# Shaping a helical minibinder against a thioredoxin domain

A tryptophan sits in a surface loop of the target, between a phenylalanine and a cysteine. Together with neighbouring helices and a second loop, it forms the site addressed by a 66-residue minibinder. The target is a thioredoxin domain-containing protein from the 50 kb inversion clade. All structures and binding outcomes here are computed predictions, and none comes from an experiment.

Target sequence: MEEKKELKKSKVIKIDSQKSWEHHISHATNKKYPVVVHFSAFWCVPSIVMNPFFQELASTYEDVLFLTLDVDEVKEIASKMEIKAMPTFLLLSGGTPMDKIVGANPDEIRKRIDHFVNSTHSYKSV

Starting binder sequence: MYKLSPEEQALFDKGMERFLEEAKRKVDNLSDEEVEKFLESAKIYAEDYDPKFYDKVEKFIKQRKN

A model of the two together, with the target as the first chain:
């Protein structure tokens, strides 16, 4: 963890198209990485303010894919996932939604992501 | 109201600084719907993290929209 704190610590990948979404979800499924998606919008104060926190979380979990997207840029993805409030954090395993965290509570987000990752212990062994 | 650790507060302060910089560049291009969503989200943030924040944001928007 400490060796990777130099500069390029951000592992958060911005999704700006349906094609990019499908590519990254397929990649994570193939690698058996859990996925955490931050559904954000530029007009949403809590979503934007959470970005450095989300980036810090991403640096904590090396074998987890962290994505962010703006719901106004990729409306069809947000609609399909039934995202109705910002921010929402969607937790995926094998392309399947496993949890959906609505709101900007950092303790709740950290706790539920940690539980999700620990529930998929094999991501480290595989 | 969420109680942020000092580390969390520093991350949120950094995010707020970035948000305000971006807002200056984008505020002229916001639709009425986007402004309404923005004010609603600022109210939620003020309730959860910083009670004085909503007044700052509302002042910003009012100067812009008239």
């Amino acid at each position: 963890m400490e060796e990777k704190k130099e500069l390029k610590k951000s592992k958060v990948i911005k999704i700006d198209s349906q094609k990019s979404w499908e590519h990254h979800i397929s990649h994570a499924t193939n690698k058996k990485y859990p996925v955490v998606v931050h559904f954000s919008a530029f007009w949403c104060v809590p979503s934007i303010v959470m970005n450095p926190f989300f980036q810090e979380l991403a640096s904590t979990y090396e074998d987890v894919l962290f994505l962010t997207l703006d719901v106004d840029e990729v409306k069809e993805i947000a609609s399909k996932m039934e995202i109705k409030a910002m921010p929402t954090f969607l937790l995926l395993s094998g392309g399947t939604p496993m949890d959906k965290i609505v709101g900007a509570n950092p303790d709740e987000i950290r706790k539920r992501i940690d539980h999700f990752v620990n529930s998929t212990h094999s991501y480290k062994s595989v | 109201m969420y109680k942020l650790s000092p580390e969390e507060q520093a991350l949120f302060d950094k995010g707020m600084e970035r948000f305000l910089e971006e807002a200056k560049r984008k505020v002229d291009n916001l639709s009425d719907e986007e402004v309404e969503k923005f004010l609603e989200s600022a109210k939620i943030y003020a309730e959860d993290y910083d009670p004085k924040f909503y007044d700052k944001v509302e002042k910003f928007i009012k100067q812009r929209k008239n």

At the start, binder helix 1 lies along target Val49, Pro52 and Phe53, while helix 2 crosses target Trp43, Val45 and Pro46. The binder's N-terminal loop meets target Ala104, Asn105 and Pro106. Every substitution is in the binder, and each mutant is made from the running best and compared with it.

## Around the target's prolines

With p.Lys14Leu in helix 1 and p.Tyr45Val in helix 2, predicted affinity increases. Binder Leu14 keeps the lysine's contact with target Pro52, and the new valine meets target Val45, Pro46 and Val49, as the tyrosine does. Binder Ile44 also reaches target Pro46, while binder Glu8 leaves target Pro106. Aliphatic side chains plausibly suit these nonpolar surfaces, but neither substitution can be credited alone. Both are carried forward.

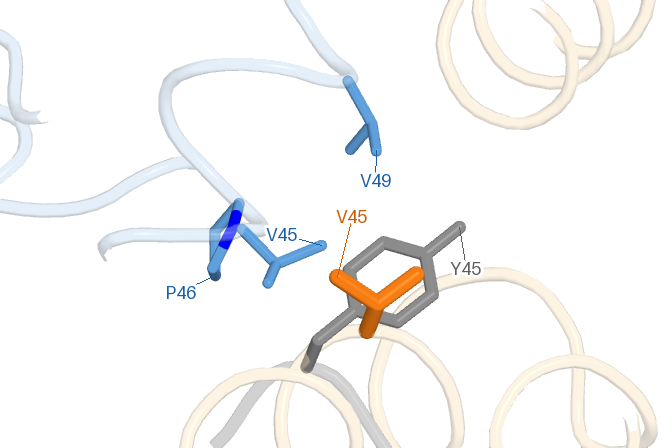
The p.Tyr45Val substitution, with the old side chain in gray, the new one in orange, and target Val45, Pro46 and Val49 in blue. Here and below, any dashes link polar atoms that lie close in one sampled model; the description keeps to bonds found in a majority of the models.

In the N-terminal loop, p.Tyr2Phe leaves predicted binding about the same. Either ring rests on target Ala104, Asn105 and Pro106, suggesting that the hydroxyl adds little. Elsewhere, binder Ser41 loses its hydrogen bond to the backbone of target Trp43. The running best keeps its tyrosine.

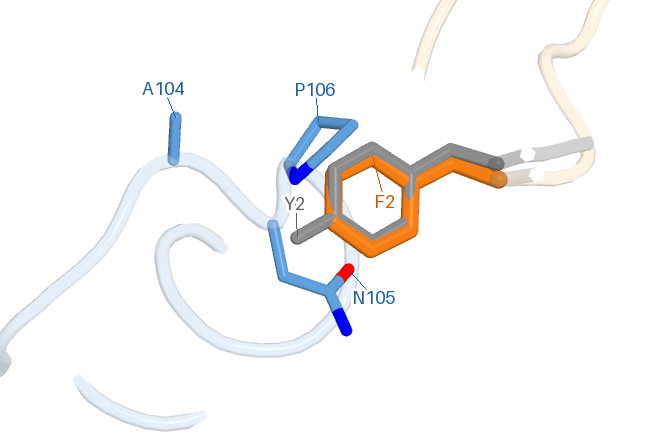
The p.Tyr2Phe substitution beside target Ala104, Asn105 and Pro106.

Combining p.Leu11Ser and p.Gly15Ser in helix 1 makes predicted binding far weaker. In the running best, Leu11 lies against target Pro52, Phe53 and Glu56, and binder Gly15 grazes target Val49 and Pro52. The mutant cannot be placed reliably, so its contacts are unknown. Lost hydrophobic packing or crowding at the former glycine could be responsible, and both substitutions are dropped.

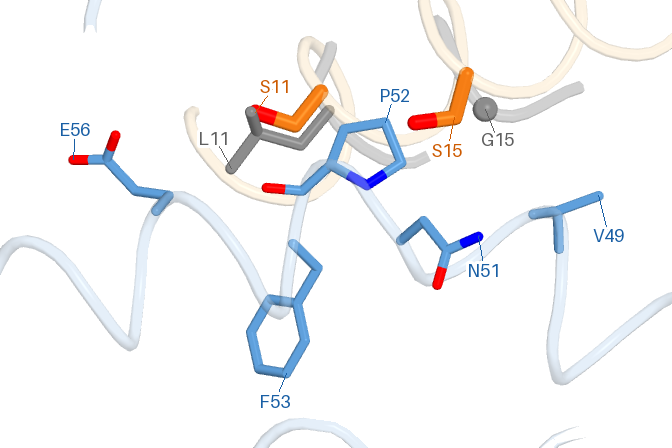
The p.Leu11Ser and p.Gly15Ser mutant laid onto the running best's pose, near target Val49, Pro52, Phe53 and Glu56.

## The tryptophan loop and the alanine loop

The helix 1 pair p.Glu22Leu and p.Lys26Phe is expected to reduce affinity sharply. Beforehand, binder Glu22 has no stable partner and binder Lys26 leans on target Phe42. Afterwards the binder sits differently, with the leucine on target Phe42 and Trp43 and the phenylalanine on target Trp43 and Met86. The added hydrophobic groups may draw it into a poorer overall fit. Neither is kept.

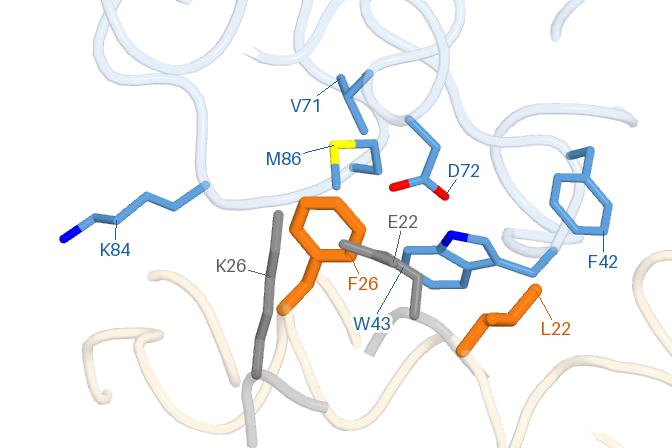
The p.Lys26Phe and p.Glu22Leu substitutions near target Phe42, Trp43 and Met86, with the old binder laid onto the new pose.

Predicted binding is stronger with p.Ala23Leu in helix 1 and p.Tyr49Phe in helix 2. Neither alanine nor leucine at binder position 23 makes a lasting contact in this comparison. Binder Phe49 gives up the tyrosine's hydrogen bond to the backbone of target Ala104, packing against that residue instead and staying on target Pro106. A buried hydroxyl must repay the cost of shedding water, and this one may not, although the pair does not isolate the effect. Both substitutions join the running best.

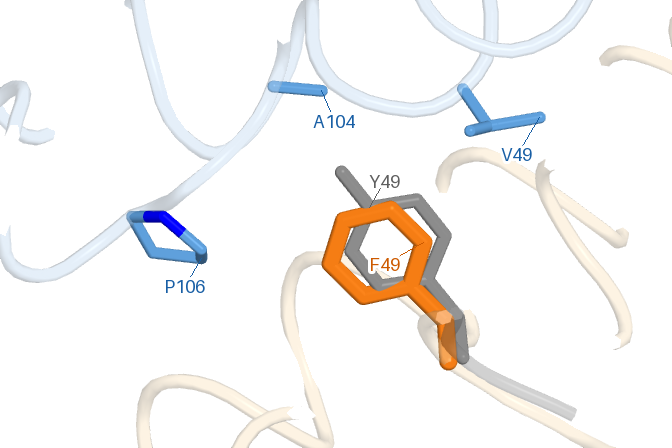
The p.Tyr49Phe substitution beside target Val49, Ala104 and Pro106.

When p.Tyr2Met in the N-terminal loop accompanies p.Ala42Arg in helix 2, predicted affinity decreases steeply. Before the change, binder Tyr2 covers target Ala104, Asn105 and Pro106, and binder Ala42 just reaches target Val45. No dependable arrangement emerges for the mutant, which is set aside. The cause could be the missing ring, a long charged side chain beside a nonpolar valine, or both.

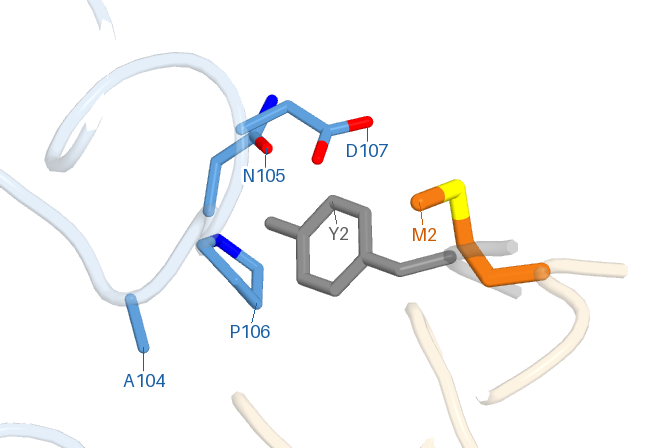
The p.Tyr2Met substitution laid onto the running best's pose, beside target Ala104, Asn105, Pro106 and Asp107.

On its own, p.Phe38Ile in helix 2 is expected to enhance affinity greatly. In the running best, the phenylalanine touches target Phe42 and Trp43. Isoleucine keeps both and adds target Val45. Its compact, branched shape probably fits this corner better than a flat ring, showing how a smaller side chain can pack more effectively. This mutant becomes the running best.

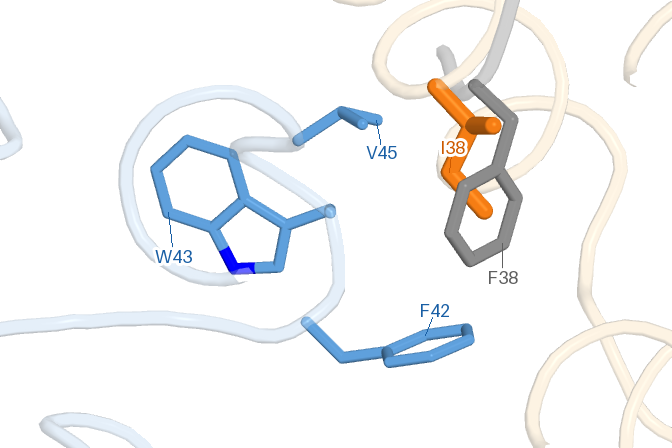
The p.Phe38Ile substitution among target Phe42, Trp43 and Val45.

## Helix 1 and the N-terminal loop

With p.Leu11Asn and p.Phe19His, both in helix 1, predicted binding is weaker. Binder Asn11 stays on target Pro52 and Phe53 but loses target Glu56, while the histidine retains the phenylalanine's contacts with target Phe42, Val45 and Ile48. Binder Glu8 gains target Phe53, and binder Glu7 comes against the like-charged target Glu56. Most contacts survive, so the likely cost is placing polar groups on nonpolar surfaces. The running best is unchanged.

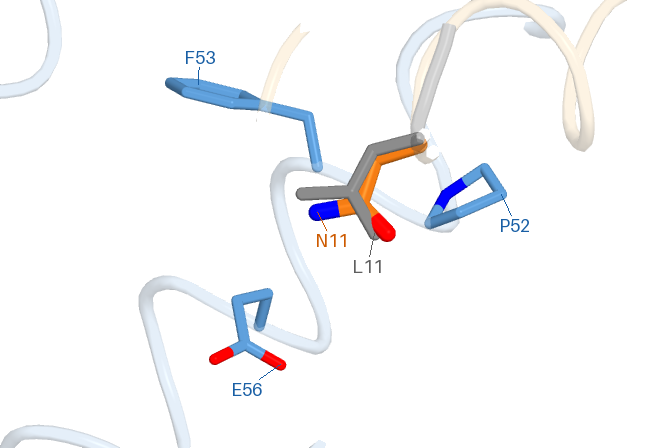
The p.Leu11Asn substitution beside target Pro52, Phe53 and Glu56.

Pairing p.Tyr2Ser in the loop with p.Leu23Thr in helix 1 brings a large decrease in predicted affinity. In the running best, Tyr2 lies on target Ala104, Asn105 and Pro106, and binder Leu23 now touches target Phe42. Neither replacement holds a contact, and neither is retained. Since phenylalanine is tolerated at position 2, losing the ring is a plausible cause, though the threonine may contribute.

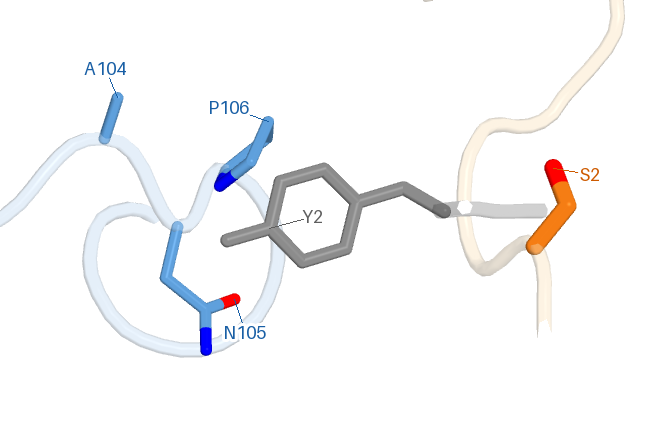
The p.Tyr2Ser substitution beside target Ala104, Asn105 and Pro106.

The helix 1 substitutions p.Glu8Ile and p.Phe12Glu are together expected to reduce affinity. Binder Ile8 gains target Pro106 and removes a like-charge pairing with target Asp107, but forfeits the salt bridge to target Arg110. Binder Glu12 only skims target Val49, Met50, Phe53 and Pro106, a patch the phenylalanine largely covers, and binder Tyr2 loses its packing as well. A carboxylate probably suits this oily patch poorly, although the two effects cannot be separated. The mutant is dropped.

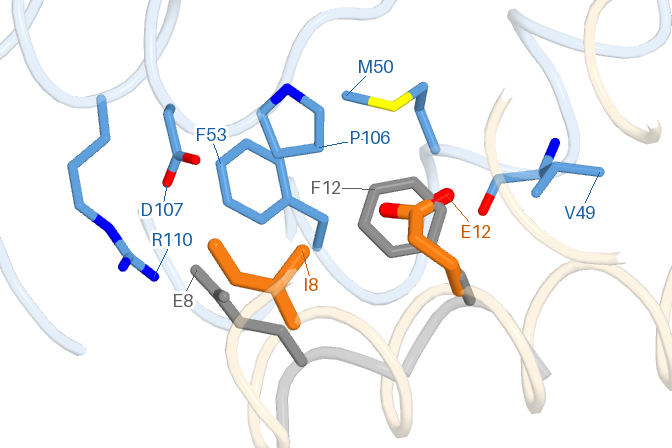
The p.Phe12Glu and p.Glu8Ile substitutions near target Met50, Phe53, Pro106, Asp107 and Arg110.

Predicted affinity holds roughly steady with p.Leu23Gly in helix 1. Glycine scarcely reaches target Phe42, where the leucine packs, but binder Leu30 picks up a contact with that ring. Leucine thus appears dispensable here, which hints that its partner substitutions matter more in the earlier pairs. The running best retains Leu23.

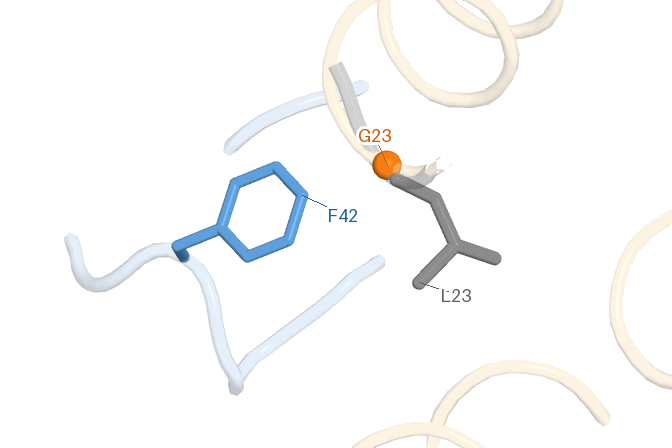
The p.Leu23Gly substitution beside target Phe42.

## The hydrophobic face and its rim

In helix 2, p.Ala42Ser makes no appreciable difference to predicted binding. Alanine and serine both make only glancing contact with target Val45, so a small side chain seems acceptable even when polar. Alanine stays.

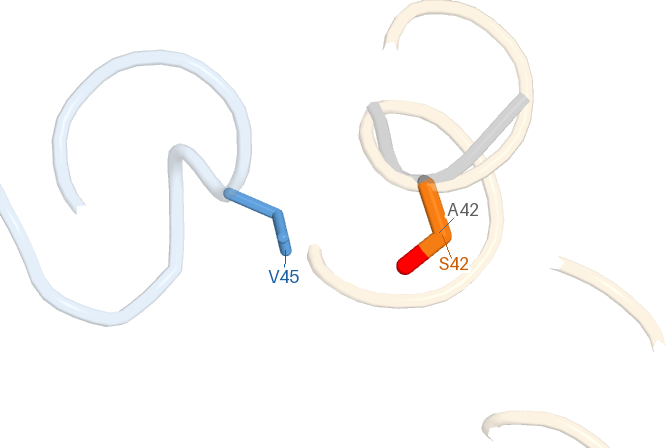
The p.Ala42Ser substitution beside target Val45.

A mutant with p.Phe12Met in helix 1 and p.Ala42Ser in helix 2 has about the same predicted affinity as the running best. Methionine keeps target Met50 and trades target Phe53 and Pro106 for target Val49, while the serine again brushes target Val45. A flexible hydrophobic chain can apparently stand in for the ring. Neither substitution is adopted.

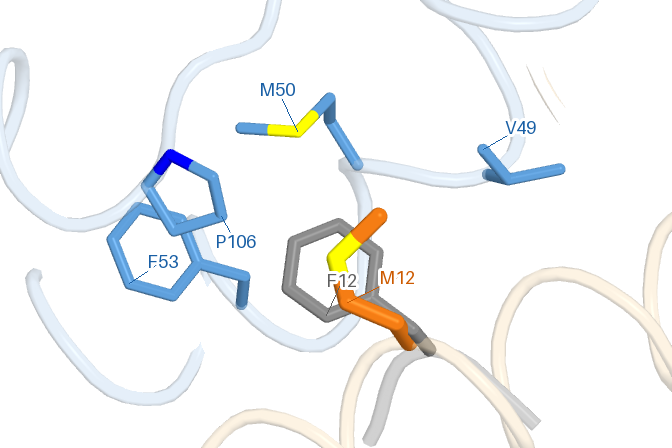
The p.Phe12Met substitution among target Val49, Met50, Phe53 and Pro106.

With p.Glu22Tyr in helix 1, predicted binding is essentially unchanged. Binder Glu22 rests on target Phe42 in the running best, whereas tyrosine hardly meets it. Binder Phe19, Leu23 and Lys26 also lose that ring, while binder Glu34 gains it and binder Phe49 regains target Ala104. These exchanges may offset one another, and glutamate remains.

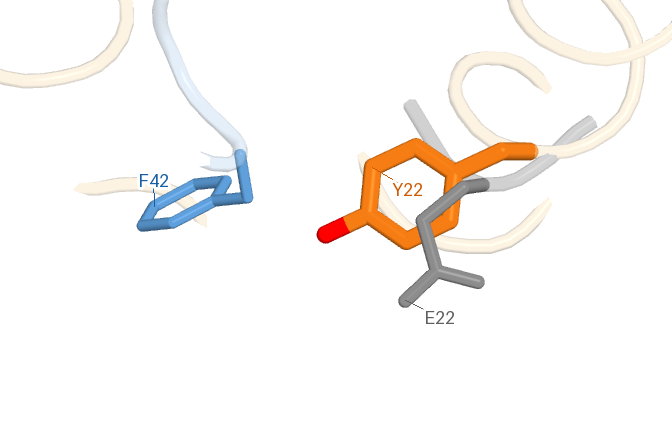
The p.Glu22Tyr substitution beside target Phe42.

Introducing p.Phe12Trp in helix 1 and p.Lys37Tyr in helix 2 is expected to preserve affinity. Tryptophan covers target Met50, Phe53 and Pro106 as before and adds target Val49, while tyrosine replaces lysine against target Trp43. Binder Phe19 gains target Val49 and binder Leu30 gains target Phe42, but binder Tyr2 loses target Ala104. The extra bulk brings no evident benefit, so the running best stands.

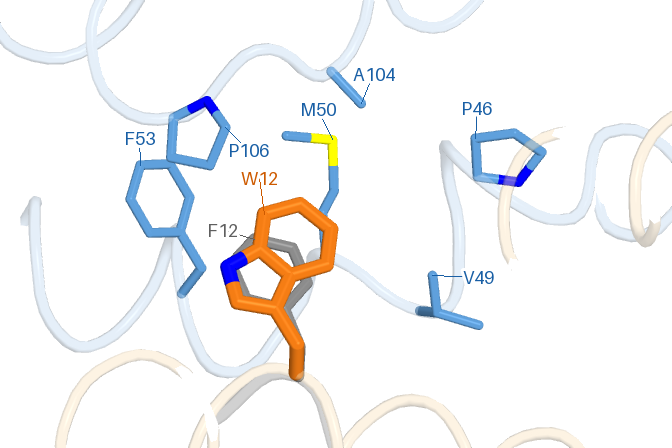
The p.Phe12Trp substitution among target Val49, Met50, Phe53 and Pro106.

Predicted affinity decreases with p.Phe12Thr and p.Met16Ile in helix 1. Threonine gives up the phenylalanine's packing and only grazes target Val49 and Pro106, while isoleucine keeps methionine's contact with target Val49. Binder Glu8 and Phe49 gain target Pro106 and Ala104 respectively, and binder Glu7 nears the like-charged target Glu56. Threonine is probably too small and polar for the patch, and two beta-branched residues may also destabilize the helix. Both are discarded.

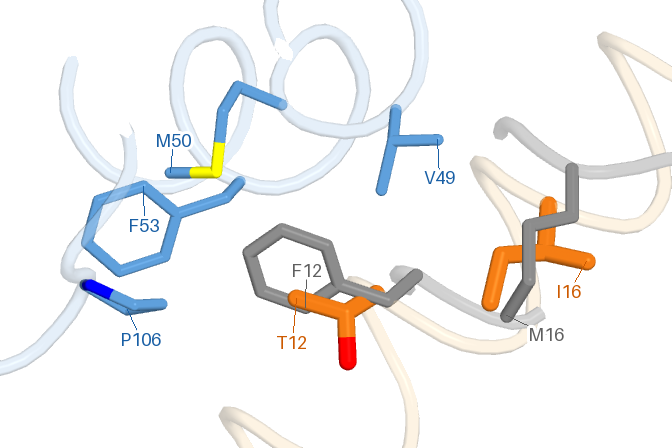
The p.Phe12Thr and p.Met16Ile substitutions near target Val49, Met50, Phe53 and Pro106.

The helix 1 substitution p.Leu11Val leaves predicted affinity much as it is. Valine holds target Pro52 and Phe53 but not target Glu56. Asparagine makes those same contacts, which suggests that nonpolar character matters more here than reach. Leucine is retained.

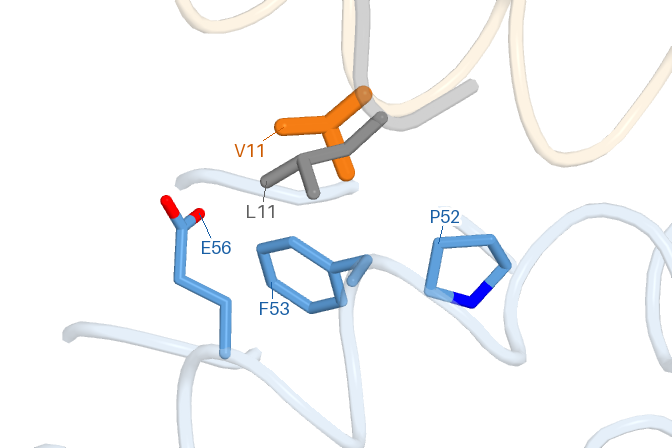
The p.Leu11Val substitution beside target Pro52, Phe53 and Glu56.

Reversing a helix 1 charge with p.Glu22Lys has little effect on predicted binding. Both side chains lie against target Phe42, probably through their methylene groups, so the sign of the charge seems unimportant. The running best keeps glutamate.

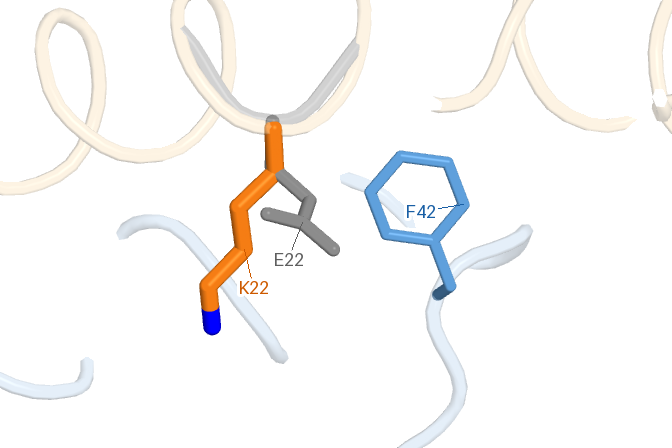
The p.Glu22Lys substitution beside target Phe42.

## The whole interface

The best design overall carries p.Lys14Leu, p.Ala23Leu, p.Phe38Ile, p.Tyr45Val and p.Tyr49Phe. Its predicted binding is far stronger than that of the start, and its interface is modelled with confidence.

Final binder sequence: MYKLSPEEQALFDLGMERFLEELKRKVDNLSDEEVEKILESAKIVAEDFDPKFYDKVEKFIKQRKN

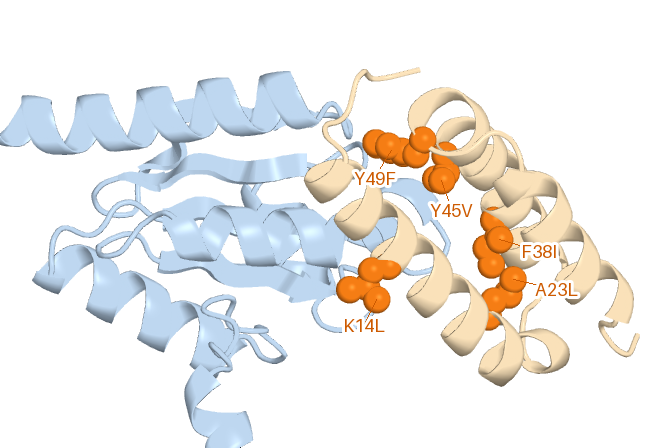
The final complex, with the target in pale blue, the binder in pale orange, and side chains that differ from the start as orange spheres.

The predictions favor a well-fitted nonpolar face. On binder helix 2, the clearest preference is for isoleucine over phenylalanine at position 38, against target Phe42, Trp43 and Val45. Nearby, binder Ser41 hydrogen-bonds to the backbone of target Trp43 and Val45, although no mutant tests it. Binder Val45 and Phe49, like Leu14 and Leu23 on helix 1, are supported only as members of pairs.

On binder helix 1, the predictions favor leucine or valine at position 11, against target Pro52 and Phe53, and a large hydrophobic residue at position 12, where phenylalanine, methionine and tryptophan all meet target Met50. Binder position 2 appears to need an aromatic ring over target Ala104 to Pro106, while binder positions 22 and 23 tolerate varied single substitutions.

The changes to avoid are inferred from paired mutants. The predictions disfavor polar replacements at binder positions 11, 12 and 19, loss of the ring at position 2, and possibly any enlargement of binder Gly15 or a bulky charge at position 42. They also disfavor the leucine and phenylalanine pair at binder positions 22 and 26, which makes new hydrophobic contacts but shifts the binder on the target.